Student: The target is a bacterial LHH domain-containing protein, with this sequence: MCTIEGTGKLKLDKPVAGDNVGVNLRTQNSREAYLKKQGFQDHHIISDKNKLTKNHELLDESGYNLQSRNNKMFLPTDESLHPTRSIHKGKHTNSVSENLARQMDEVVEHGRANGWKQEQYNDAIRDIVSNERQLLREGSRALNKNKRPWAE

The starting minibinder is: MIKYLRKIIVALSEYLDGSVDKKVAIREIREVLKLARKNLALSPRLDRRINRFLENIANPKVSKEEVNEKTEEMIAILDKALRKAEAAEAAAQ

The predicted pose of the binder on its target:
């Protein structure tokens, strides 16, 4: 048996000419490019385009940035690329954003009734995002007709 | 094998990018390993290497910088295994 110092450690620096060390994954941009090349799309969990969500008052109350990585995840464009995640292929139905907007409305209503400050609103919108991310991770949330068999 | 390796790479990439915290990423990968074992989709050696990695980064005494470093190393290992699997599949066509 061979003993290897630093088991699993690989040089991650950018390869030089004639070097076959593989893709450089050290930066966010290189990881994003790699995943897009593999057939993934970077999906906004709360849409920054839909009229019900893009300028929703919860964003102002919470200070939440729709362009943060917290609001984004990579979804496969084809079912063969990932075993469980929801499929991102074609135009999304409005119902996903309508559902999220209703949840956001409820948070604002509750926060106003209870005198919430920005931090509490921020925690609440992050909970909405976290729950939706889980549904997308397991493929339960369909974005349109291109869905997993177990999706609703 | 190929799609399970992709699932792990995606989870680790999302951790590194701040999309999810470490605990979420570890949970997702453990679920993948469970499925991969059921389907005999990973070599025992790769399975052990991934599990050892997960145990290392789950240790609360390991710094965030070291977790990130080891995660980058694991992604490189998985990418290499992925490319080998893709090449083997292409050669069998």
């Amino acid at each position: 048996m061979c003993t290897i110092e630093g088991t699993g450690k690989l040089k991650l620096d950018k390869p030089v000419a004639g070097d076959n060390v593989g893709v450089n994954l050290r930066t966010q941009n290189s990881r994003e490019a790699y995943l897009k090349k593999q057939g993934f799309q970077d999906h906004h969990i709360i849409s920054d385009k839909n009229k019900l969500t893009k300028n929703h008052e919860l964003l102002d109350e919470s200070g939440y940035n729709l362009q943060s990585r917290n609001n984004k995840m990579f979804l496969p464009t084809d079912e063969s690329l990932h075993p469980t995640r929801s499929i991102h292929k074609g135009k999304h139905t409005n119902s996903v954003s309508e559902n999220l907007a209703r949840q956001m409305d409820e948070v604002v209503e509750h926060g106003r009734a209870n005198g919430w400050k920005q931090e509490q609103y921020n925690d609440a919108i992050r909970d909405i995002v976290s729950n939706e991310r889980q549904l997308l991770r397991e493929g339960s949330r369909a974005l349109n007709k291109n869905k997993r068999p177990w999706a609703e | 094998m190929i799609k399970y390796l992709r699932k792990i790479i995606v989870a680790l990439s999302e951790y590194l990018d701040g999309s999810v915290d470490k605990k979420v990423a570890i949970r997702e990968i453990r679920e993948v390993l469970k499925l991969a074992r059921k389907n005999l989709a990973l070599s025992p050696r790769l399975d052990r290497r991934i599990n050892r990695f997960l145990e290392n980064i789950a240790n609360p005494k390991v710094s965030k910088e070291e977790v990130n470093e080891k995660t980058e190393e694991m992604i490189a290992i998985l990418d290499k295994a992925l490319r080998k699997a893709e090449a083997a599949e292409a050669a069998a066509q």

Tutor: Every structure and outcome we discuss is a computed prediction, with nothing measured in the lab.

Student: What does E14D do to the binder?

Tutor: It ranks far worse than the start. Binder E14, on helix 1, hydrogen-bonds to the backbone of target F74 and forms salt bridges with target R85 and R133. The mutant cannot be placed reliably on the target. Aspartate keeps the charge but is one carbon shorter, which suggests that reach matters here.

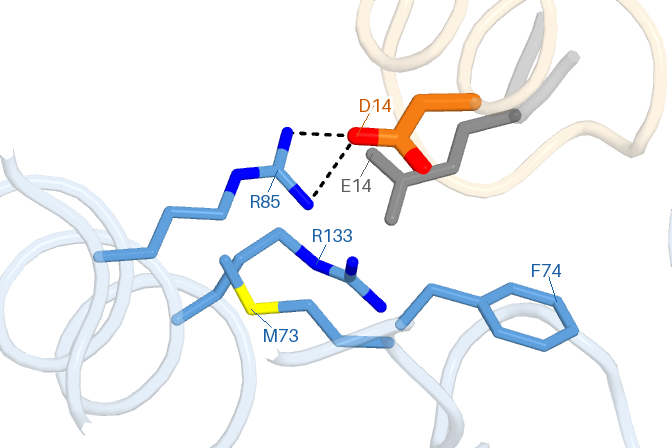
Binder swap E14D is shown with the old side chain in gray, the new one in orange, and target M73, F74, R85 and R133 in blue. Each close-up shows one of several predicted models, with close polar atoms joined by dashes; the text follows the consensus of the predictions, so the two can differ.

Student: How about G18H/E28W/R52D?

Tutor: That is predicted to be strongly deleterious, and its binding mode is uncertain. In the parent sequence, E28 on helix 2 pairs with target R85 and R137, loop residue G18 grazes the target, and R52 on helix 3 makes no lasting contact. Tryptophan cannot replace those salt bridges, a plausible cause, though the three swaps are not separated.

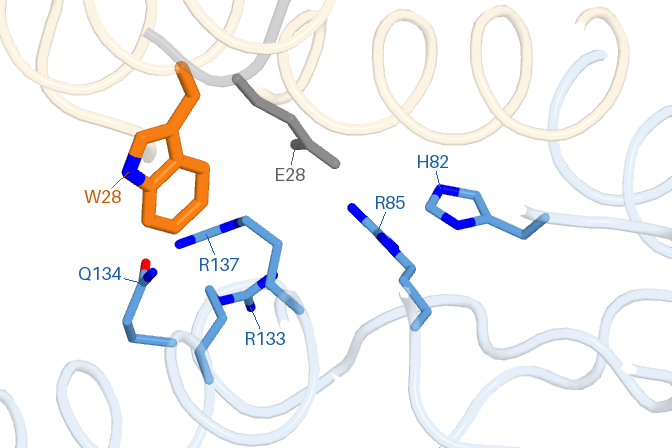
Binder swap E28W is overlaid on the parent's pose beside target H82, R85, R133, Q134 and R137.

Student: And E28R alone?

Tutor: It also ranks far worse, with no dependable pose. A positive side chain replaces the acid that paired with target R85 and R137, so attraction probably turns into repulsion.

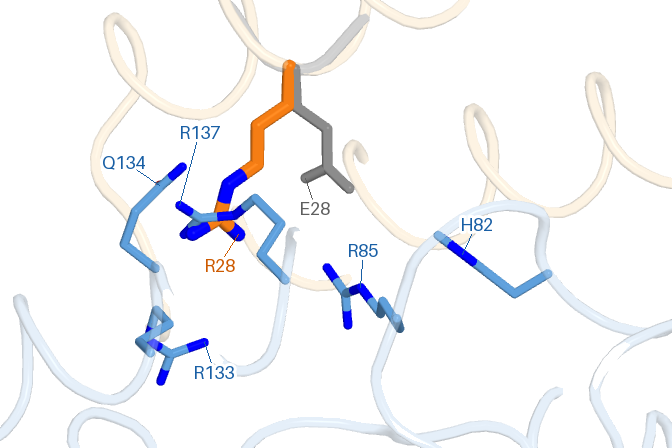
Binder swap E28R is overlaid on the parent's pose near target H82, R85, R133, Q134 and R137.

Student: What happens with D17N/E72Q/E73Q?

Tutor: This mutant ranks far worse and has no trustworthy placement. Binder D17, on helix 1, originally rests against target Q28 and R69, close to the like-charged E32. On helix 4, binder E72 brushes target R26 and R31, and binder E73 is also peripheral. Removing three negative charges may weaken attraction to this arginine-rich surface, but no single swap can be blamed.

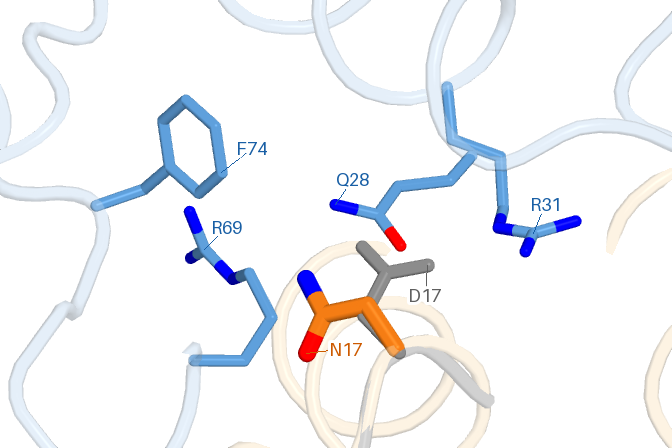
Binder swap D17N is superimposed on the parent's pose with target Q28, R31, R69 and F74.

Student: What about K7G?

Tutor: It is predicted to be strongly beneficial, and the mutant becomes the parent sequence. K7, on binder helix 1, lies against target H82 and P83 and hydrogen-bonds to T84, whereas glycine only skims H82. Binder V32 now meets target P83 and binder E72 reaches target R26, while binder D17 leaves target R69. Glycine usually destabilizes a helix, so my inference is that lysine crowds this target loop and removing it lets the binder settle closer.

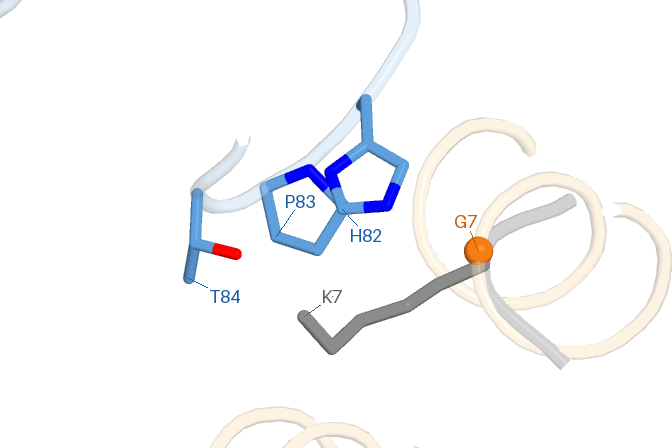
Binder swap K7G appears beside target H82, P83 and T84.

Student: With G7 in place, how does V10F fare?

Tutor: It ranks far worse. V10, on binder helix 1, nestles against target L35, F74 and R85. Phenylalanine touches target L35, F40, H82 and R85, but the binder shifts. Its E14 loses the hydrogen bond to target F74, and its R6 and L16 come away from target L81 and R31. The ring seems too bulky for this spot.

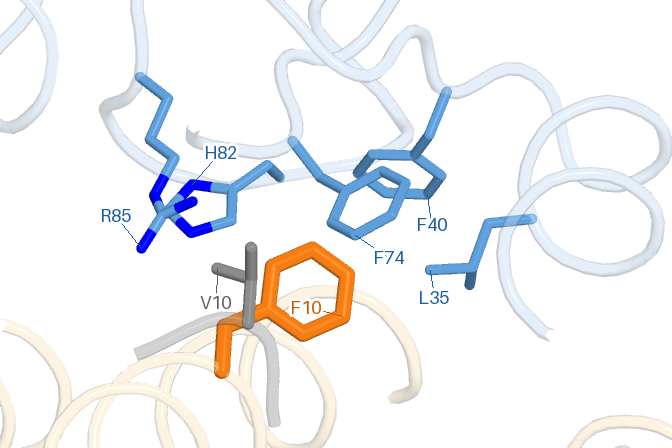
Binder swap V10F is shown among target L35, F40, F74, H82 and R85.

Student: And V10W/S13M/V20Q?

Tutor: The combination is predicted to be strongly deleterious. On binder helix 1, W10 spreads as far as target L75 and P76, and M13 adds target L25, Y34 and L35 to serine's contact with R31. Binder loop position 20 trades packing against target R133 for a hydrogen bond to R137. Yet the pose moves, and binder L16 and D79 lose their packing against target R31 and Y34. The added bulk may win local contacts at the cost of overall fit.

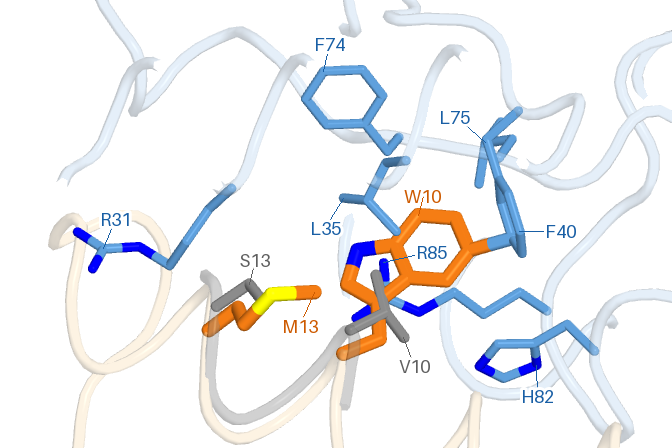
Binder swaps V10W/S13M are drawn with target R31, L35, F40, F74, L75, H82 and R85.

Student: What comes of K3L/E14P/R83K?

Tutor: It ranks far worse. On binder helix 1, L3 adds target L81 to lysine's contacts with H82 and P83, while position 83 on helix 4 stays marginal. Binder P14 loses all of glutamate's interactions, and the pose shifts. Proline also disrupts helices, making it the likeliest culprit, though it is not isolated here.

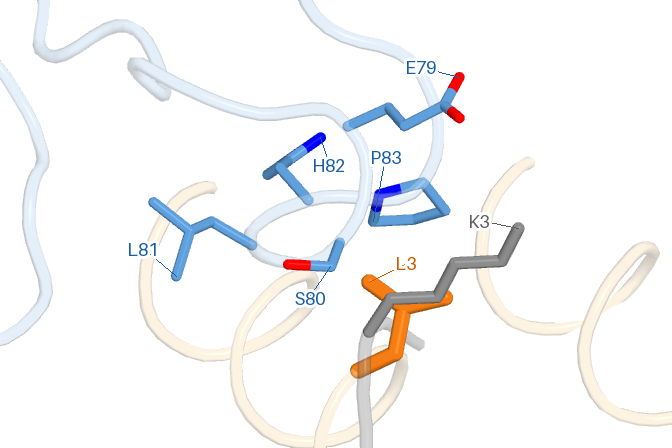
Binder swap K3L is shown alongside target E79, S80, L81, H82 and P83.

Student: How does K3M/R6L/D17I compare?

Tutor: It ranks better, and all three helix 1 swaps join G7 in the parent sequence. M3 covers target S80 and L81 as well as H82 and P83. Binder L6 gives up arginine's hydrogen bond to target Q38 but lies against Q38, F40 and L81. Binder I17 exchanges a salt bridge with target R31 for packing against R31 and R69, still touching Q28. Elsewhere, binder E72 pairs with target R31, and binder E14 loses target R133. Nonpolar side chains plausibly suit the patch around target F40 and L81, although this mutant alone cannot apportion credit.

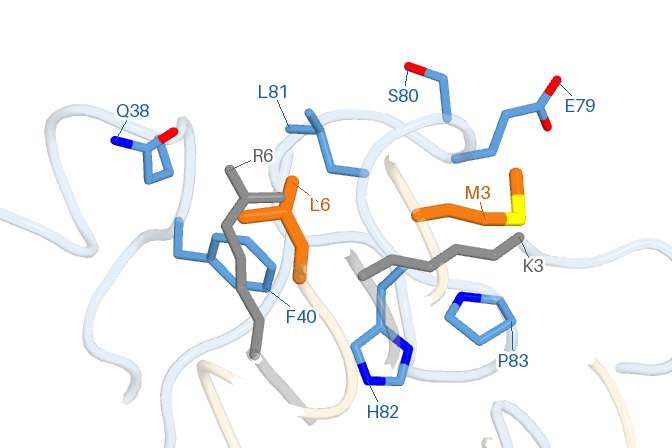
Binder swaps K3M/R6L appear with target Q38, F40, E79, S80, L81, H82 and P83.

Student: What does E65D do?

Tutor: It is predicted to be neutral, so the parent sequence stays. Position 65, on binder helix 4, makes no persistent target contact with either acid.

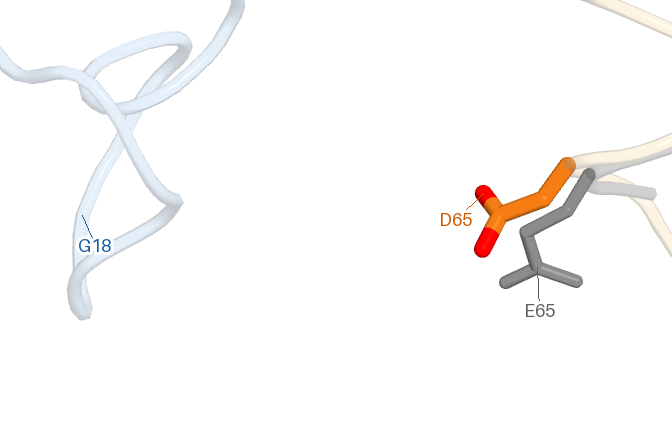
Binder swap E65D is drawn with target G18.

Student: And E65F?

Tutor: The ranking is again about level. Phenylalanine finds no stable partner either, so the predicted interface seems indifferent to this position.

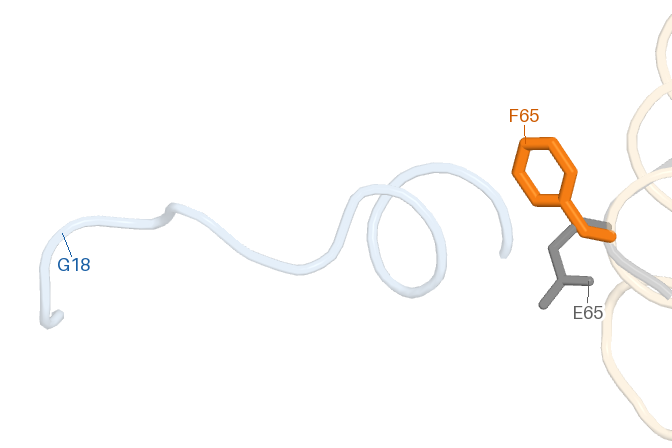
Binder swap E65F is shown with target G18.

Student: What about I9F/L16Y/L35Q?

Tutor: That mutant ranks worse. On binder helix 1, F9 presses against target Y34 and L35, which isoleucine only brushes, and Y16 keeps leucine's contact with target R31. The binder's own position 35, on helix 2, remains peripheral. However, binder D79 loses its hydrogen bond to target Y34, and binder E72 its salt bridge to target R31. The larger rings may disturb these polar pairs.

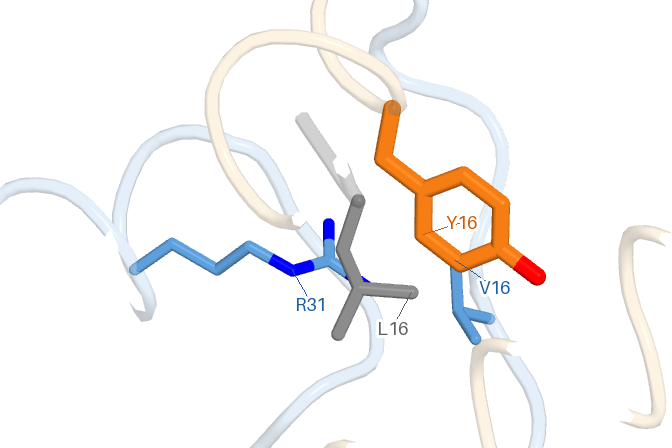
Binder swap L16Y appears with target V16 and R31.

Student: How does G7A/A11W/I17T do?

Tutor: It is predicted to be deleterious. Binder positions 7 and 11, on helix 1, scarcely reach the target in the parent sequence. Now A7 meets target H82 and P83, W11 lies against target R85 and R137, and T17 hydrogen-bonds to target R31. Meanwhile binder V10 loses target L35 and R85, and binder S13 also loses L35. Enlarging the two small residues may lift the helix away, though the threonine could contribute.

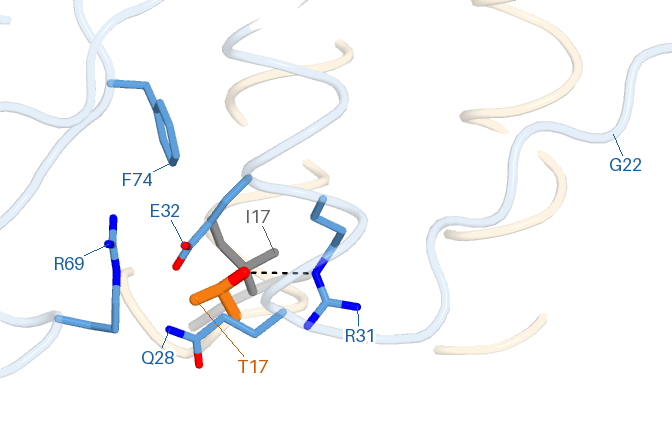
Binder swap I17T is shown amid target G22, Q28, R31, E32, R69 and F74.

Student: And L16A/E28Y/N68M?

Tutor: It ranks worse than the parent sequence. Binder A16 no longer reaches target R31, and binder Y28 still leans on target R137 but loses both salt bridges. Position 68, on binder helix 4, stays out of contact. Either loss could account for the decline.

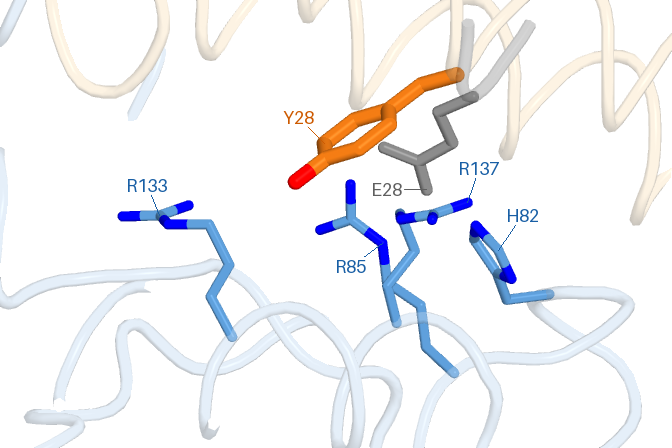
Binder swap E28Y is drawn beside target H82, R85, R133 and R137.

Student: What does E28K do on its own?

Tutor: The swap is predicted to be deleterious. Lysine hydrogen-bonds to target Q134, but forfeits the salt bridges to R85 and R137 and puts a positive charge next to R137. Binder V10 and S19 lose contacts too. Together with the other replacements at binder position 28, this points to a preference for an acid.

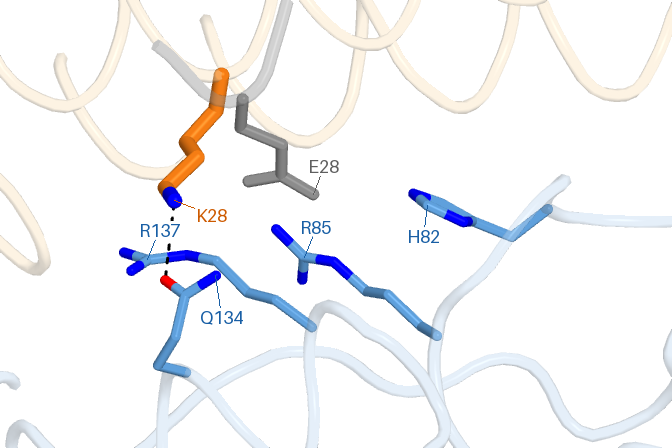
Binder swap E28K is shown with target H82, R85, Q134 and R137.

Student: What if I17D restores the aspartate?

Tutor: It ranks about the same, and I17 stays. Aspartate regains the salt bridge to target R31, while isoleucine's packing against R31 and R69 disappears, as does binder E72's bridge to R31. The trade appears even, which suggests that the earlier gain comes mainly from K3M, R6L or both.

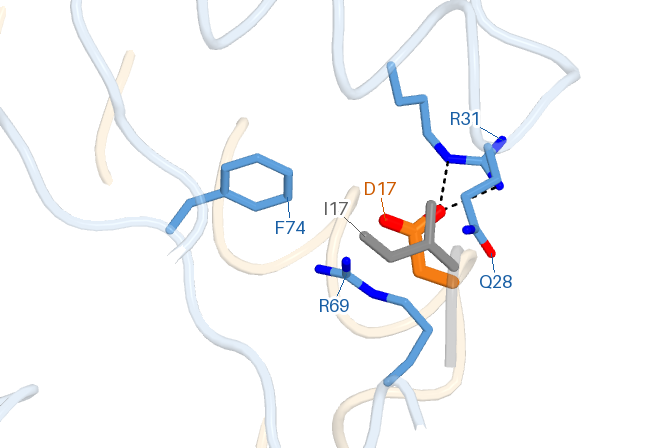
Binder swap I17D is shown with target Q28, R31, R69 and F74, with the parent overlaid on the mutant's pose.

Student: How about I17L/S19R/L35A?

Tutor: Together they are predicted to be neutral. Binder L17 keeps target Q28 and R31 and touches E32 instead of R69, while binder A35 loses an already faint contact. In the binder's loop, R19 replaces serine's hydrogen bonds to target R69 and K72 with salt bridges to E32 and D42, and lies along R69, K72 and F74. Binder V10 slips off target L35 and R85, so gains and losses may cancel.

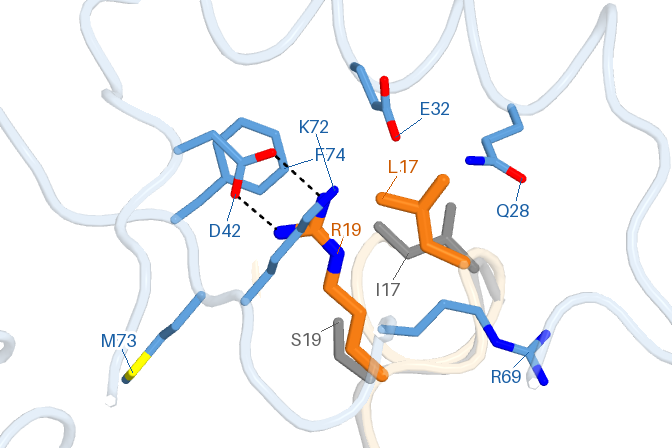
Binder swaps I17L/S19R appear with target Q28, E32, D42, R69, K72, M73 and F74.

Student: Which sequence ranks best overall?

Tutor: The one carrying K3M/R6L/K7G/D17I, which ranks far better than the start and has a confidently predicted interface: MIMYLLGIIVALSEYLIGSVDKKVAIREIREVLKLARKNLALSPRLDRRINRFLENIANPKVSKEEVNEKTEEMIAILDKALRKAEAAEAAAQ

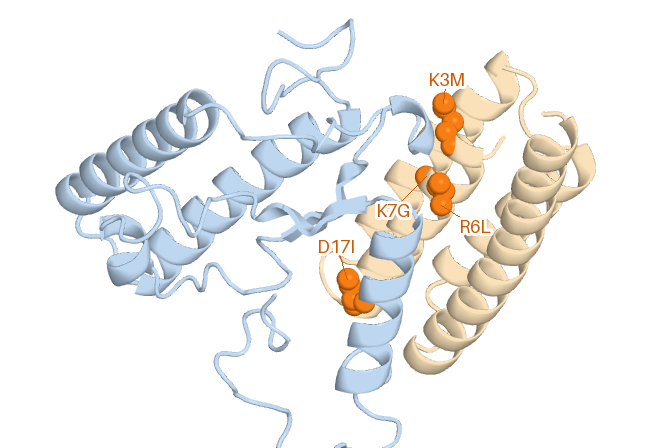
The whole complex shows the target in pale blue and the binder in pale orange, with side chains that differ from the start as orange spheres.

Student: So what does this target want from a binder?

Tutor: The predictions favor a closely seated helix 1. Nonpolar M3 and L6 cover the patch around target F40 and L81, glycine at binder position 7 leaves room for the target's H82 to T84 loop, and a compact V10 fits against target L35, F40 and R85.

They also favor well-placed acids. Binder E14 reaches target R85 and the backbone of F74, and binder E28 bridges target R85 and R137. In supporting roles, binder L16 and E72 meet target R31, and binder D79 hydrogen-bonds to target Y34. Binder position 17 accepts isoleucine or aspartate, and position 65 appears permissive.

The models disfavor shortening E14, putting a positive charge at binder position 28, and placing a large aromatic ring at position 10. Added bulk along helix 1 is best avoided where it displaces the contacts that appear to hold the binder in place.